Biochemist: A loop histidine of our target, the WD40-like Beta Propeller Repeat from Variovorax, touches two binder helices. What holds it?
Target: MSVRVAPGDGSPLYIGYSGERIASPDGAHTTVWTYETEKPHSDSLNSVTLDGLAIPGAHWGRGHAWSPDSAYFTLESYTDEGSVLRVVRAADRMWTKVASNATTLSFVYPHLRLRGYGRGDDGAEQRFSFTANTKWAPVASA
Starting 68-residue minibinder: QPKYEITEQDRIELRYQVIVGEEYYPEDEQEMVRLSRRFLNGEITYDELVEARQRLRAVIMEKQRAQQ

A model of the two together, with the target as the first chain:
């Protein structure tokens, strides 16, 4: 399986159903996407590692964008409470929840363009910006 | 006992495909977007959606694995 280099412009990747190895734009980090299952009506659900260490949970094979600085990426997770859009800081394995039921349109840290698909969303573009007040938590590791 | 009962979160995930999928998914997966739209519009049943998507997904997965 070849390594696919993430776009350097913050564009999101579609992973599909056969797994992928994604390198950050600078090549310093790799996410590995392993197909685990799917729902009859939705995208693939994957296990994901970052630099060989698991990111807990099930993750949709879509909306994976690396910021051009190669330090952050977006991740859409499927949890017991629904779908959540998260951003991971790769060097120290910290993450934060940005929104529920939303997908990445583009990610150029500290700005994230996103689109909600939850109940009542009309598809309008939204914007999230990271600040010094953003709360980061450790990504649990296996 | 019932097979699979669609949940509100499942309907939300189907909205993803309608809201984003036309501009996002590969061309060979665009029929899945159309099927999701038809289901959400009440034009087909959930069983019809599942059957059609399963057939298309099997073809897509086989194609994707053969290309790797």
């Amino acid at each position: 399986m070849s390594v696919r280099v993430a776009p350097g412009d913050g564009s999101p990747l579609y992973i599909g159903y056969s797994g992928e190895r994604i390198a950050s734009p600078d090549g310093a980090h790799t996410t590995v996407w392993t197909y685990e299952t799917e729902k009859p009506h939705s995208d693939s659900l994957n296990s994901v590692t970052l630099d060989g260490l698991a990111i807990p949970g099930a993750h949709w094979g879509r909306g994976h964008a690396w910021s051009p600085d190669s330090a952050y990426f977006t991740l859409e997770s499927y949890t017991d409470e629904g779908s959540v859009l998260r951003v991971v800081r790769a060097a120290d394995r910290m993450w934060t929840k940005v929104a529920s039921n939303a997908t990445t349109l583009s990610f150029v840290y500290p700005h994230l363009r996103l689109r909600g698909y939850g109940r009542g969303d009309d598809g309008a573009e939204q914007r999230f910006s990271f600040t010094a007040n953003t709360k980061w938590a450790p990504v649990a590791s296996a | 006992q019932p097979k699979y009962e669609i949940t509100e979160q499942d309907r939300i995930e189907l909205r993803y495909q309608v809201i984003v999928g036309e501009e996002y998914y590969p061309e060979d997966e665009q029929e899945m977007v159309r099927l999701s739209r038809r289901f959400l519009n009440g034009e087909i049943t959930y069983d019809e959606l599942v059957e059609a998507r399963q057939r298309l997904r099997a073809v897509i997965m086989e194609k994707q694995r053969a290309q790797q």

Structural biologist: Binder helices 1 and 3 flank that residue, H41. All structures and binding effects here are computed estimates, untested by experiment.

Biochemist: Is the predicted effect of the binder replacements I12→F, E13→W and R57→K on affinity positive, negative or null?

Structural biologist: Negative. W13 forfeits the salt bridge to target R62, and the shorter K57 loses the one to target E38 and most of its backbone hydrogen bonds. F12 only grazes target Y117. Any of these could contribute.

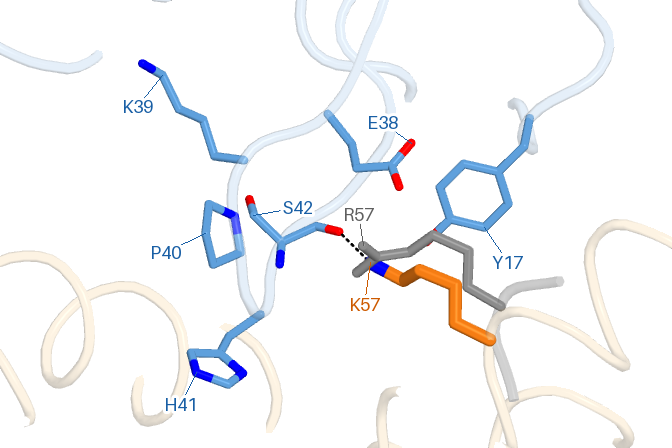
Binder R57→K near target Y17, E38 and S42, with the old side chain gray, the new orange and target residues blue. Here and below, any dashes link polar atoms that lie close in one sampled model; a bond that most other predictions lack is treated as absent in the text.

Biochemist: Tell me whether the L14→V mutant gains or loses affinity.

Structural biologist: It gains predicted affinity and becomes the parent sequence. Both side chains rest against target H41 from helix 1, so the contacts leave the gain unexplained.

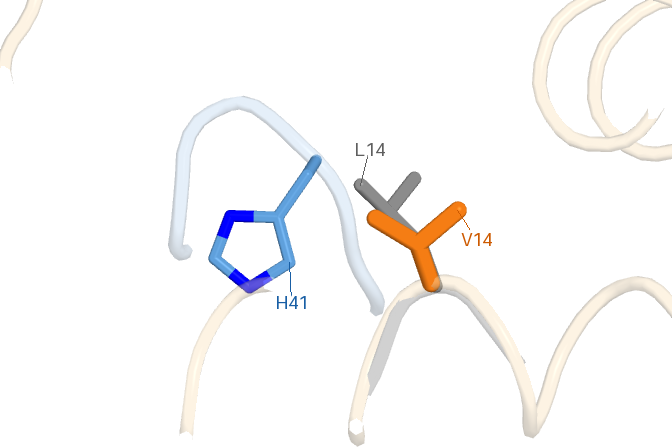
Binder L14→V beside target H41.

Biochemist: Should E5→P, I19→M and Y24→G together keep, gain or lose binding?

Structural biologist: They are predicted to gain, and all carry forward. Flexible M19 retains the packing on target R115 and Y117, while position 5 stays off the interface. G24 gives up the tyrosine's loop contacts, including target Y14 and R62, but binder Q17 gains a hydrogen bond to target D43. The credit cannot be divided.

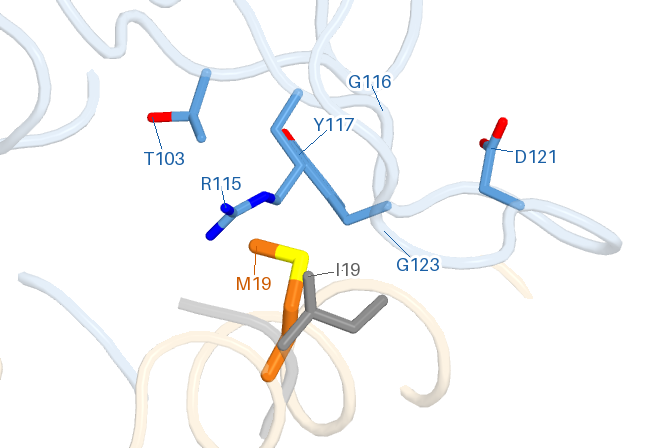
Binder I19→M near target R115 and Y117.

Biochemist: Does the binder bind better with M32→L?

Structural biologist: No, about the same in the prediction. Leucine in helix 2 packs against target Y17, which methionine only brushes, to no evident benefit. The parent sequence keeps M32.

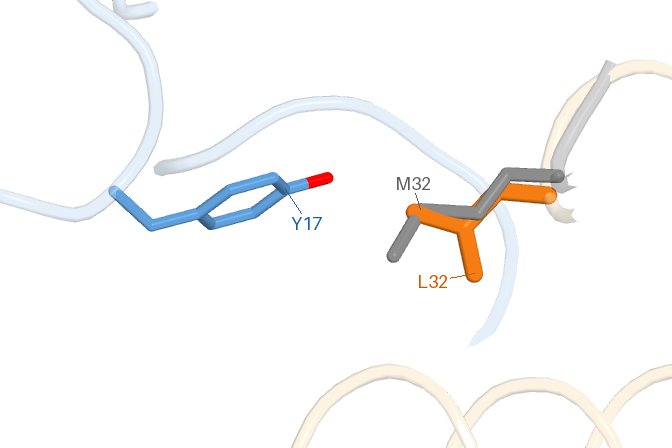
Binder M32→L beside target Y17.

Biochemist: What is the expected outcome of E8→W, E13→V and M61→Y?

Structural biologist: Probably diminished binding. W8 and V13 offer only packing where the glutamates form salt bridges to target R119 and R62, suggesting that charge pairing matters here. Y61 also loses methionine's hold on target Y17 and Y35.

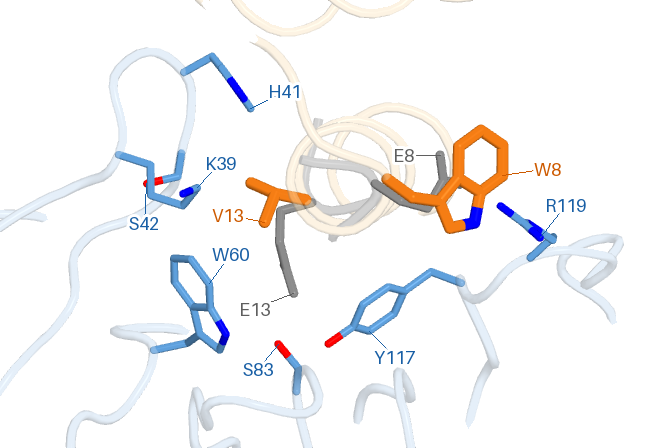
Binder E13→V and E8→W near target H41, W60 and R119.

Biochemist: What is the predicted effect of D10→G, Y25→F and R53→V?

Structural biologist: Strongly negative. Without a hydroxyl, F25 cannot hydrogen-bond to target D43, and V53 still touches target H41 but drops the bond to the S42 backbone. G10 removes only a marginal contact, though glycine may destabilize helix 1.

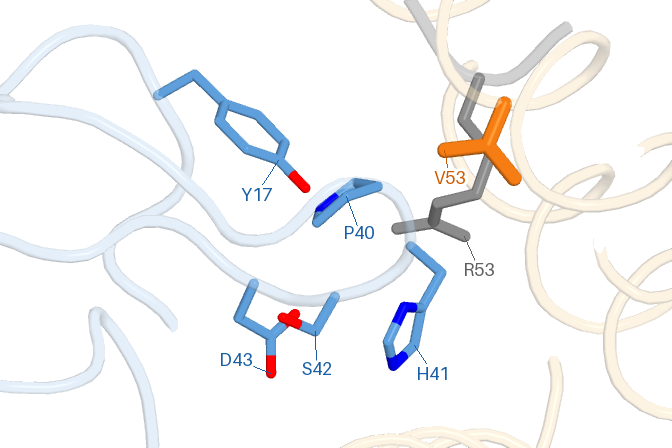
Binder R53→V near target H41 and S42.

Biochemist: Does the mutant with Y16→F, Y25→L and E29→P gain or lose affinity?

Structural biologist: It loses a great deal in the model. F16 keeps the tyrosine's packing partners, but L25 loses target D43, and P29 loses the hydrogen bond to target Y14. Proline may also strain helix 2.

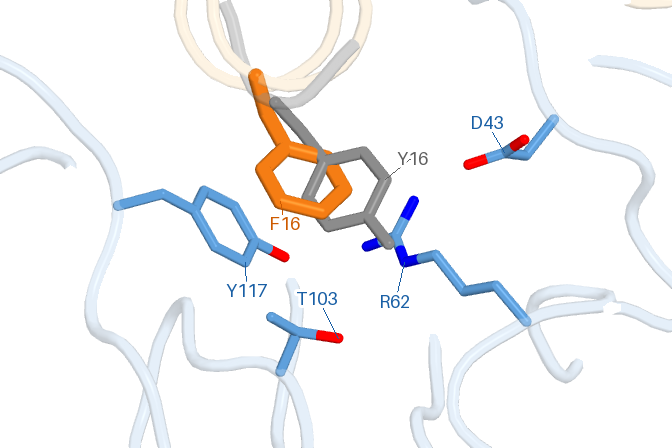
Binder Y16→F among target R62, T103 and Y117.

Biochemist: Is binding expected to hold, rise or fall with Y16→V, M61→N and Q64→E?

Structural biologist: Likely to fall. Valine no longer reaches target T103, and polar N61 leaves target Y17 and Y35, so lost packing is a plausible cause. E64 preserves the hydrogen bond to target S18.

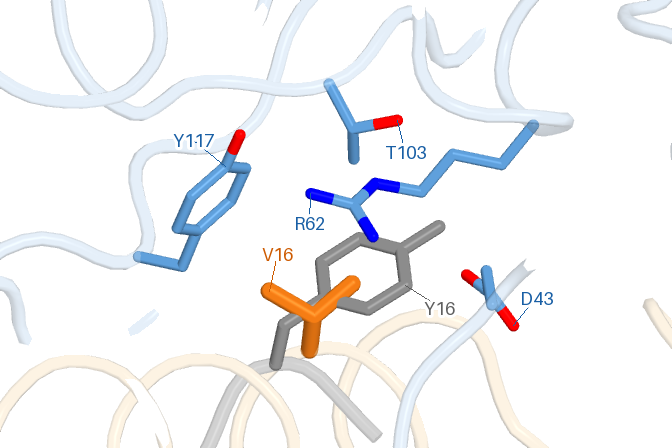
Binder Y16→V among target R62, T103 and Y117.

Biochemist: Is binding better with M19→F?

Structural biologist: No, it is predicted to be worse. The rigid ring keeps target R115 but loses Y117. Methionine and isoleucine both touch the pair, so an aliphatic chain seems to fit better.

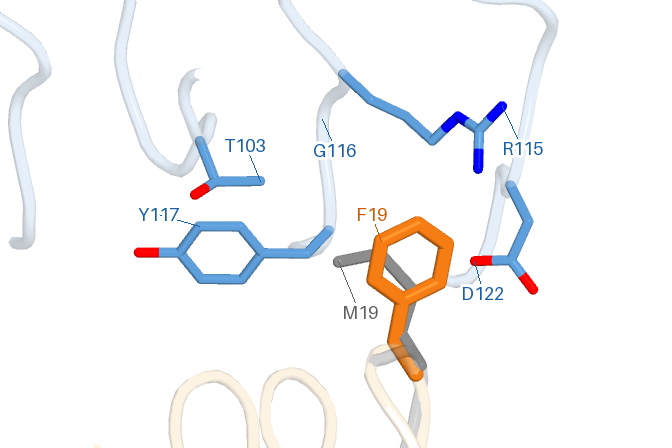
Binder M19→F near target R115 and Y117.

Biochemist: What should we expect from Y46→K, V50→L and Q54→L in helix 3?

Structural biologist: Probably much weaker binding. Both leucines pack on target P40, with L50 also reaching H41, while K46 loses just a faint touch on P40. The contacts do not account for the drop.

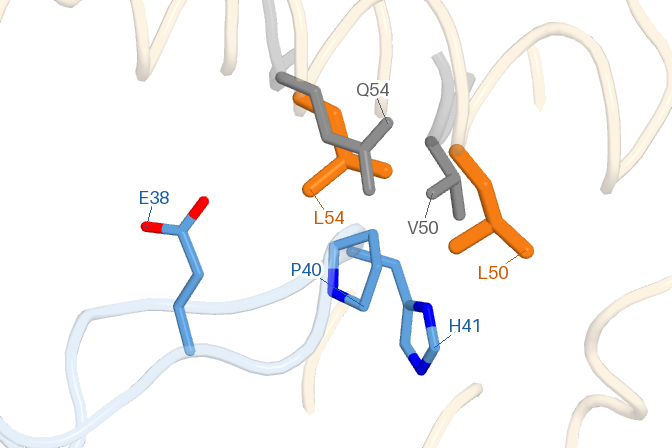
Binder V50→L and Q54→L near target P40 and H41.

Biochemist: Is the computed effect of E13→K, Y16→W and Y46→F positive, negative or null?

Structural biologist: Strongly negative, and no reliable binding arrangement emerges, so new contacts cannot be read. Lysine could repel target R62, glutamate's former partner, and tryptophan could crowd target T103 and Y117, but that is conjecture.

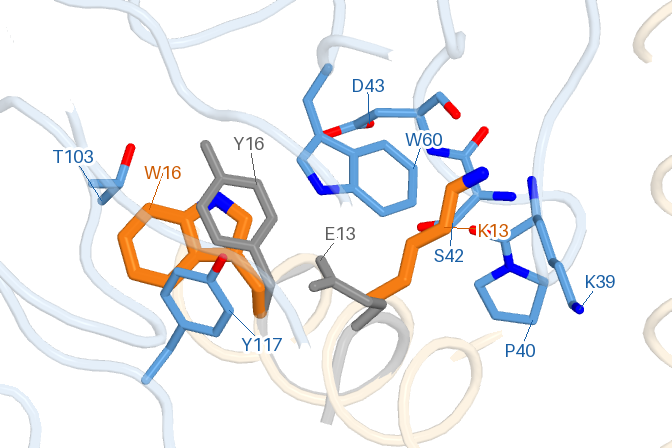
Binder E13→K and Y16→W, laid onto the parent sequence's pose, near target W60, T103 and Y117.

Biochemist: Tell me whether P26→R, E29→A and I60→M gain or lose affinity.

Structural biologist: The mutant loses predicted affinity heavily. R26 adds a hydrogen bond to target Y14, but A29 lets go of target Y14 and Y17, and M60 loses a slight touch on the latter. The unchanged binder Y25 also loses target Y14 and D43, perhaps because proline helps shape its loop.

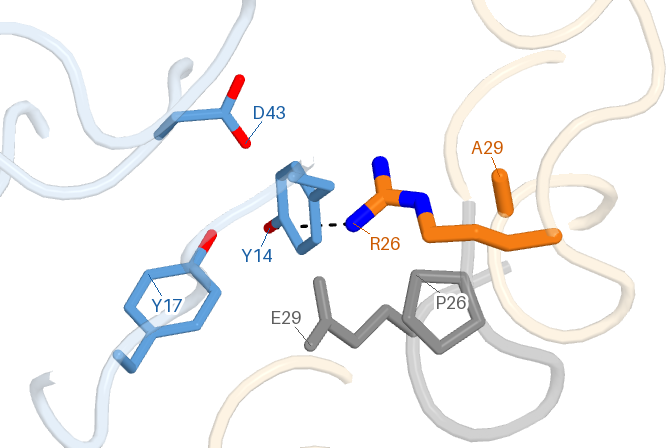
Binder P26→R and E29→A near target Y14, Y17 and D43.

Biochemist: Would Q9→A, E13→A and Q17→N keep, gain or lose binding?

Structural biologist: Likely lose it in part, by the prediction. The alanines find some packing but surrender the polar links to target N101, R62 and S83. The shorter N17 no longer hydrogen-bonds to target D43.

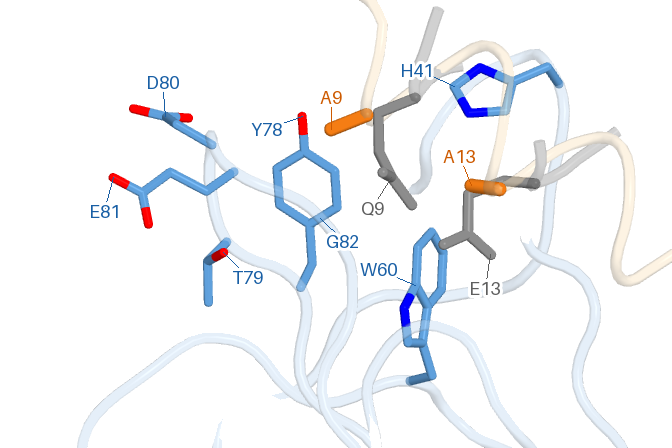
Binder E13→A and Q9→A near target W60, Y78 and G82.

Biochemist: Does the binder do better with I12→A, G24→A and M32→I?

Structural biologist: Yes, predicted binding improves, and this becomes the parent sequence. A12 keeps only target Y117, shedding N101 and G118; A24 skims target Y14, and I32 has no lasting contact. Binder Q9 and R53 gain hydrogen bonds to target S83 and Y17 respectively, although binder Q17 loses its bond to D43. Smaller A12 may let helix 1 settle, but its effect is not isolated.

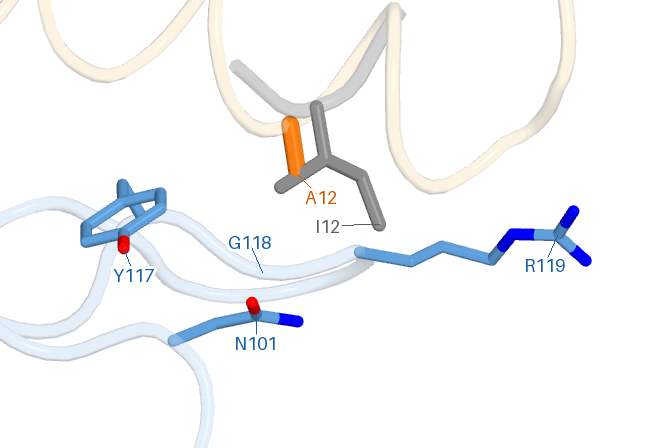
Binder I12→A near target N101, Y117 and G118.

Biochemist: What is the expected outcome of Y16→F alone?

Structural biologist: Probably diminished binding. The ring still packs on target R62, T103 and Y117, while binder M19 trades packing on target R115 for a backbone hydrogen bond. The hydroxyl seems to matter, though no hydrogen bond of its own shows why.

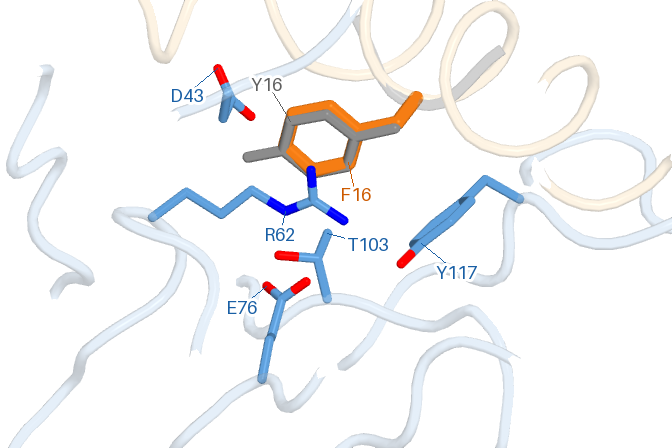
Binder Y16→F among target R62, E76, T103 and Y117.

Biochemist: And the predicted effect of P26→N, E29→A and R53→Q?

Structural biologist: Negative. Neutral Q53 still touches target H41 but loses the E38 salt bridge and the hydrogen bonds to Y17 and the P40 and S42 backbone. N26 and A29 both pack on target Y14, but glutamate's hydrogen bond to it is gone.

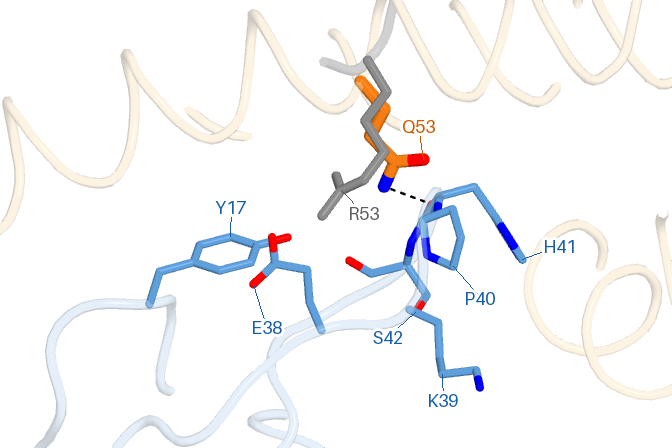
Binder R53→Q near target Y17, E38, P40, H41 and S42.

Biochemist: Which design is best overall?

Structural biologist: The one carrying E5→P, I12→A, L14→V, I19→M, Y24→A and M32→I. It is predicted to bind far better than the start, with a confidently modeled interface.
Final sequence: QPKYPITEQDRAEVRYQVMVGEEAYPEDEQEIVRLSRRFLNGEITYDELVEARQRLRAVIMEKQRAQQ

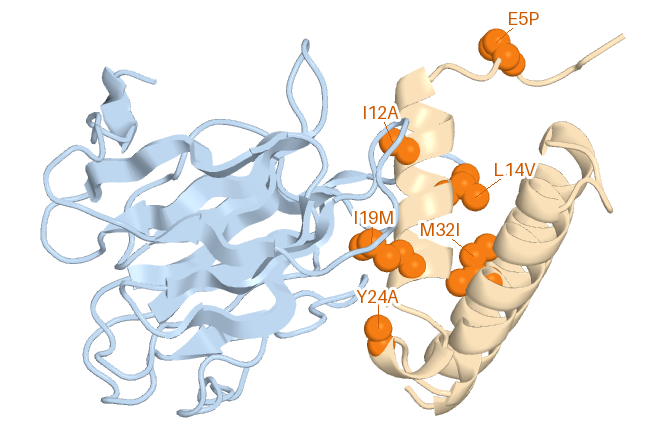
The final complex, with the target pale blue, the binder pale orange and side chains that differ from the start as orange spheres.

Biochemist: So what does this target want from a binder?

Structural biologist: On helix 1, the predictions favor valine at 14 against target H41, tyrosine at 16 against R62, T103 and Y117, and methionine at 19 against R115 and Y117. Single replacements support these choices and argue against phenylalanine at 16 or 19.

Less certainly, since the evidence comes from combined replacements, they favor binder E8 and E13 paired with target R119 and R62, and binder Q9 bonding to target S83 and N101. Binder Y25, P26 and E29 hold the target's Y14 and D43 patch, and binder R53 and R57 pair with target E38. Small side chains suffice at 12 and 24. Avoid trading salt bridges and hydrogen bonds for hydrophobic bulk, or putting positive charge at 13, opposite the target's R62.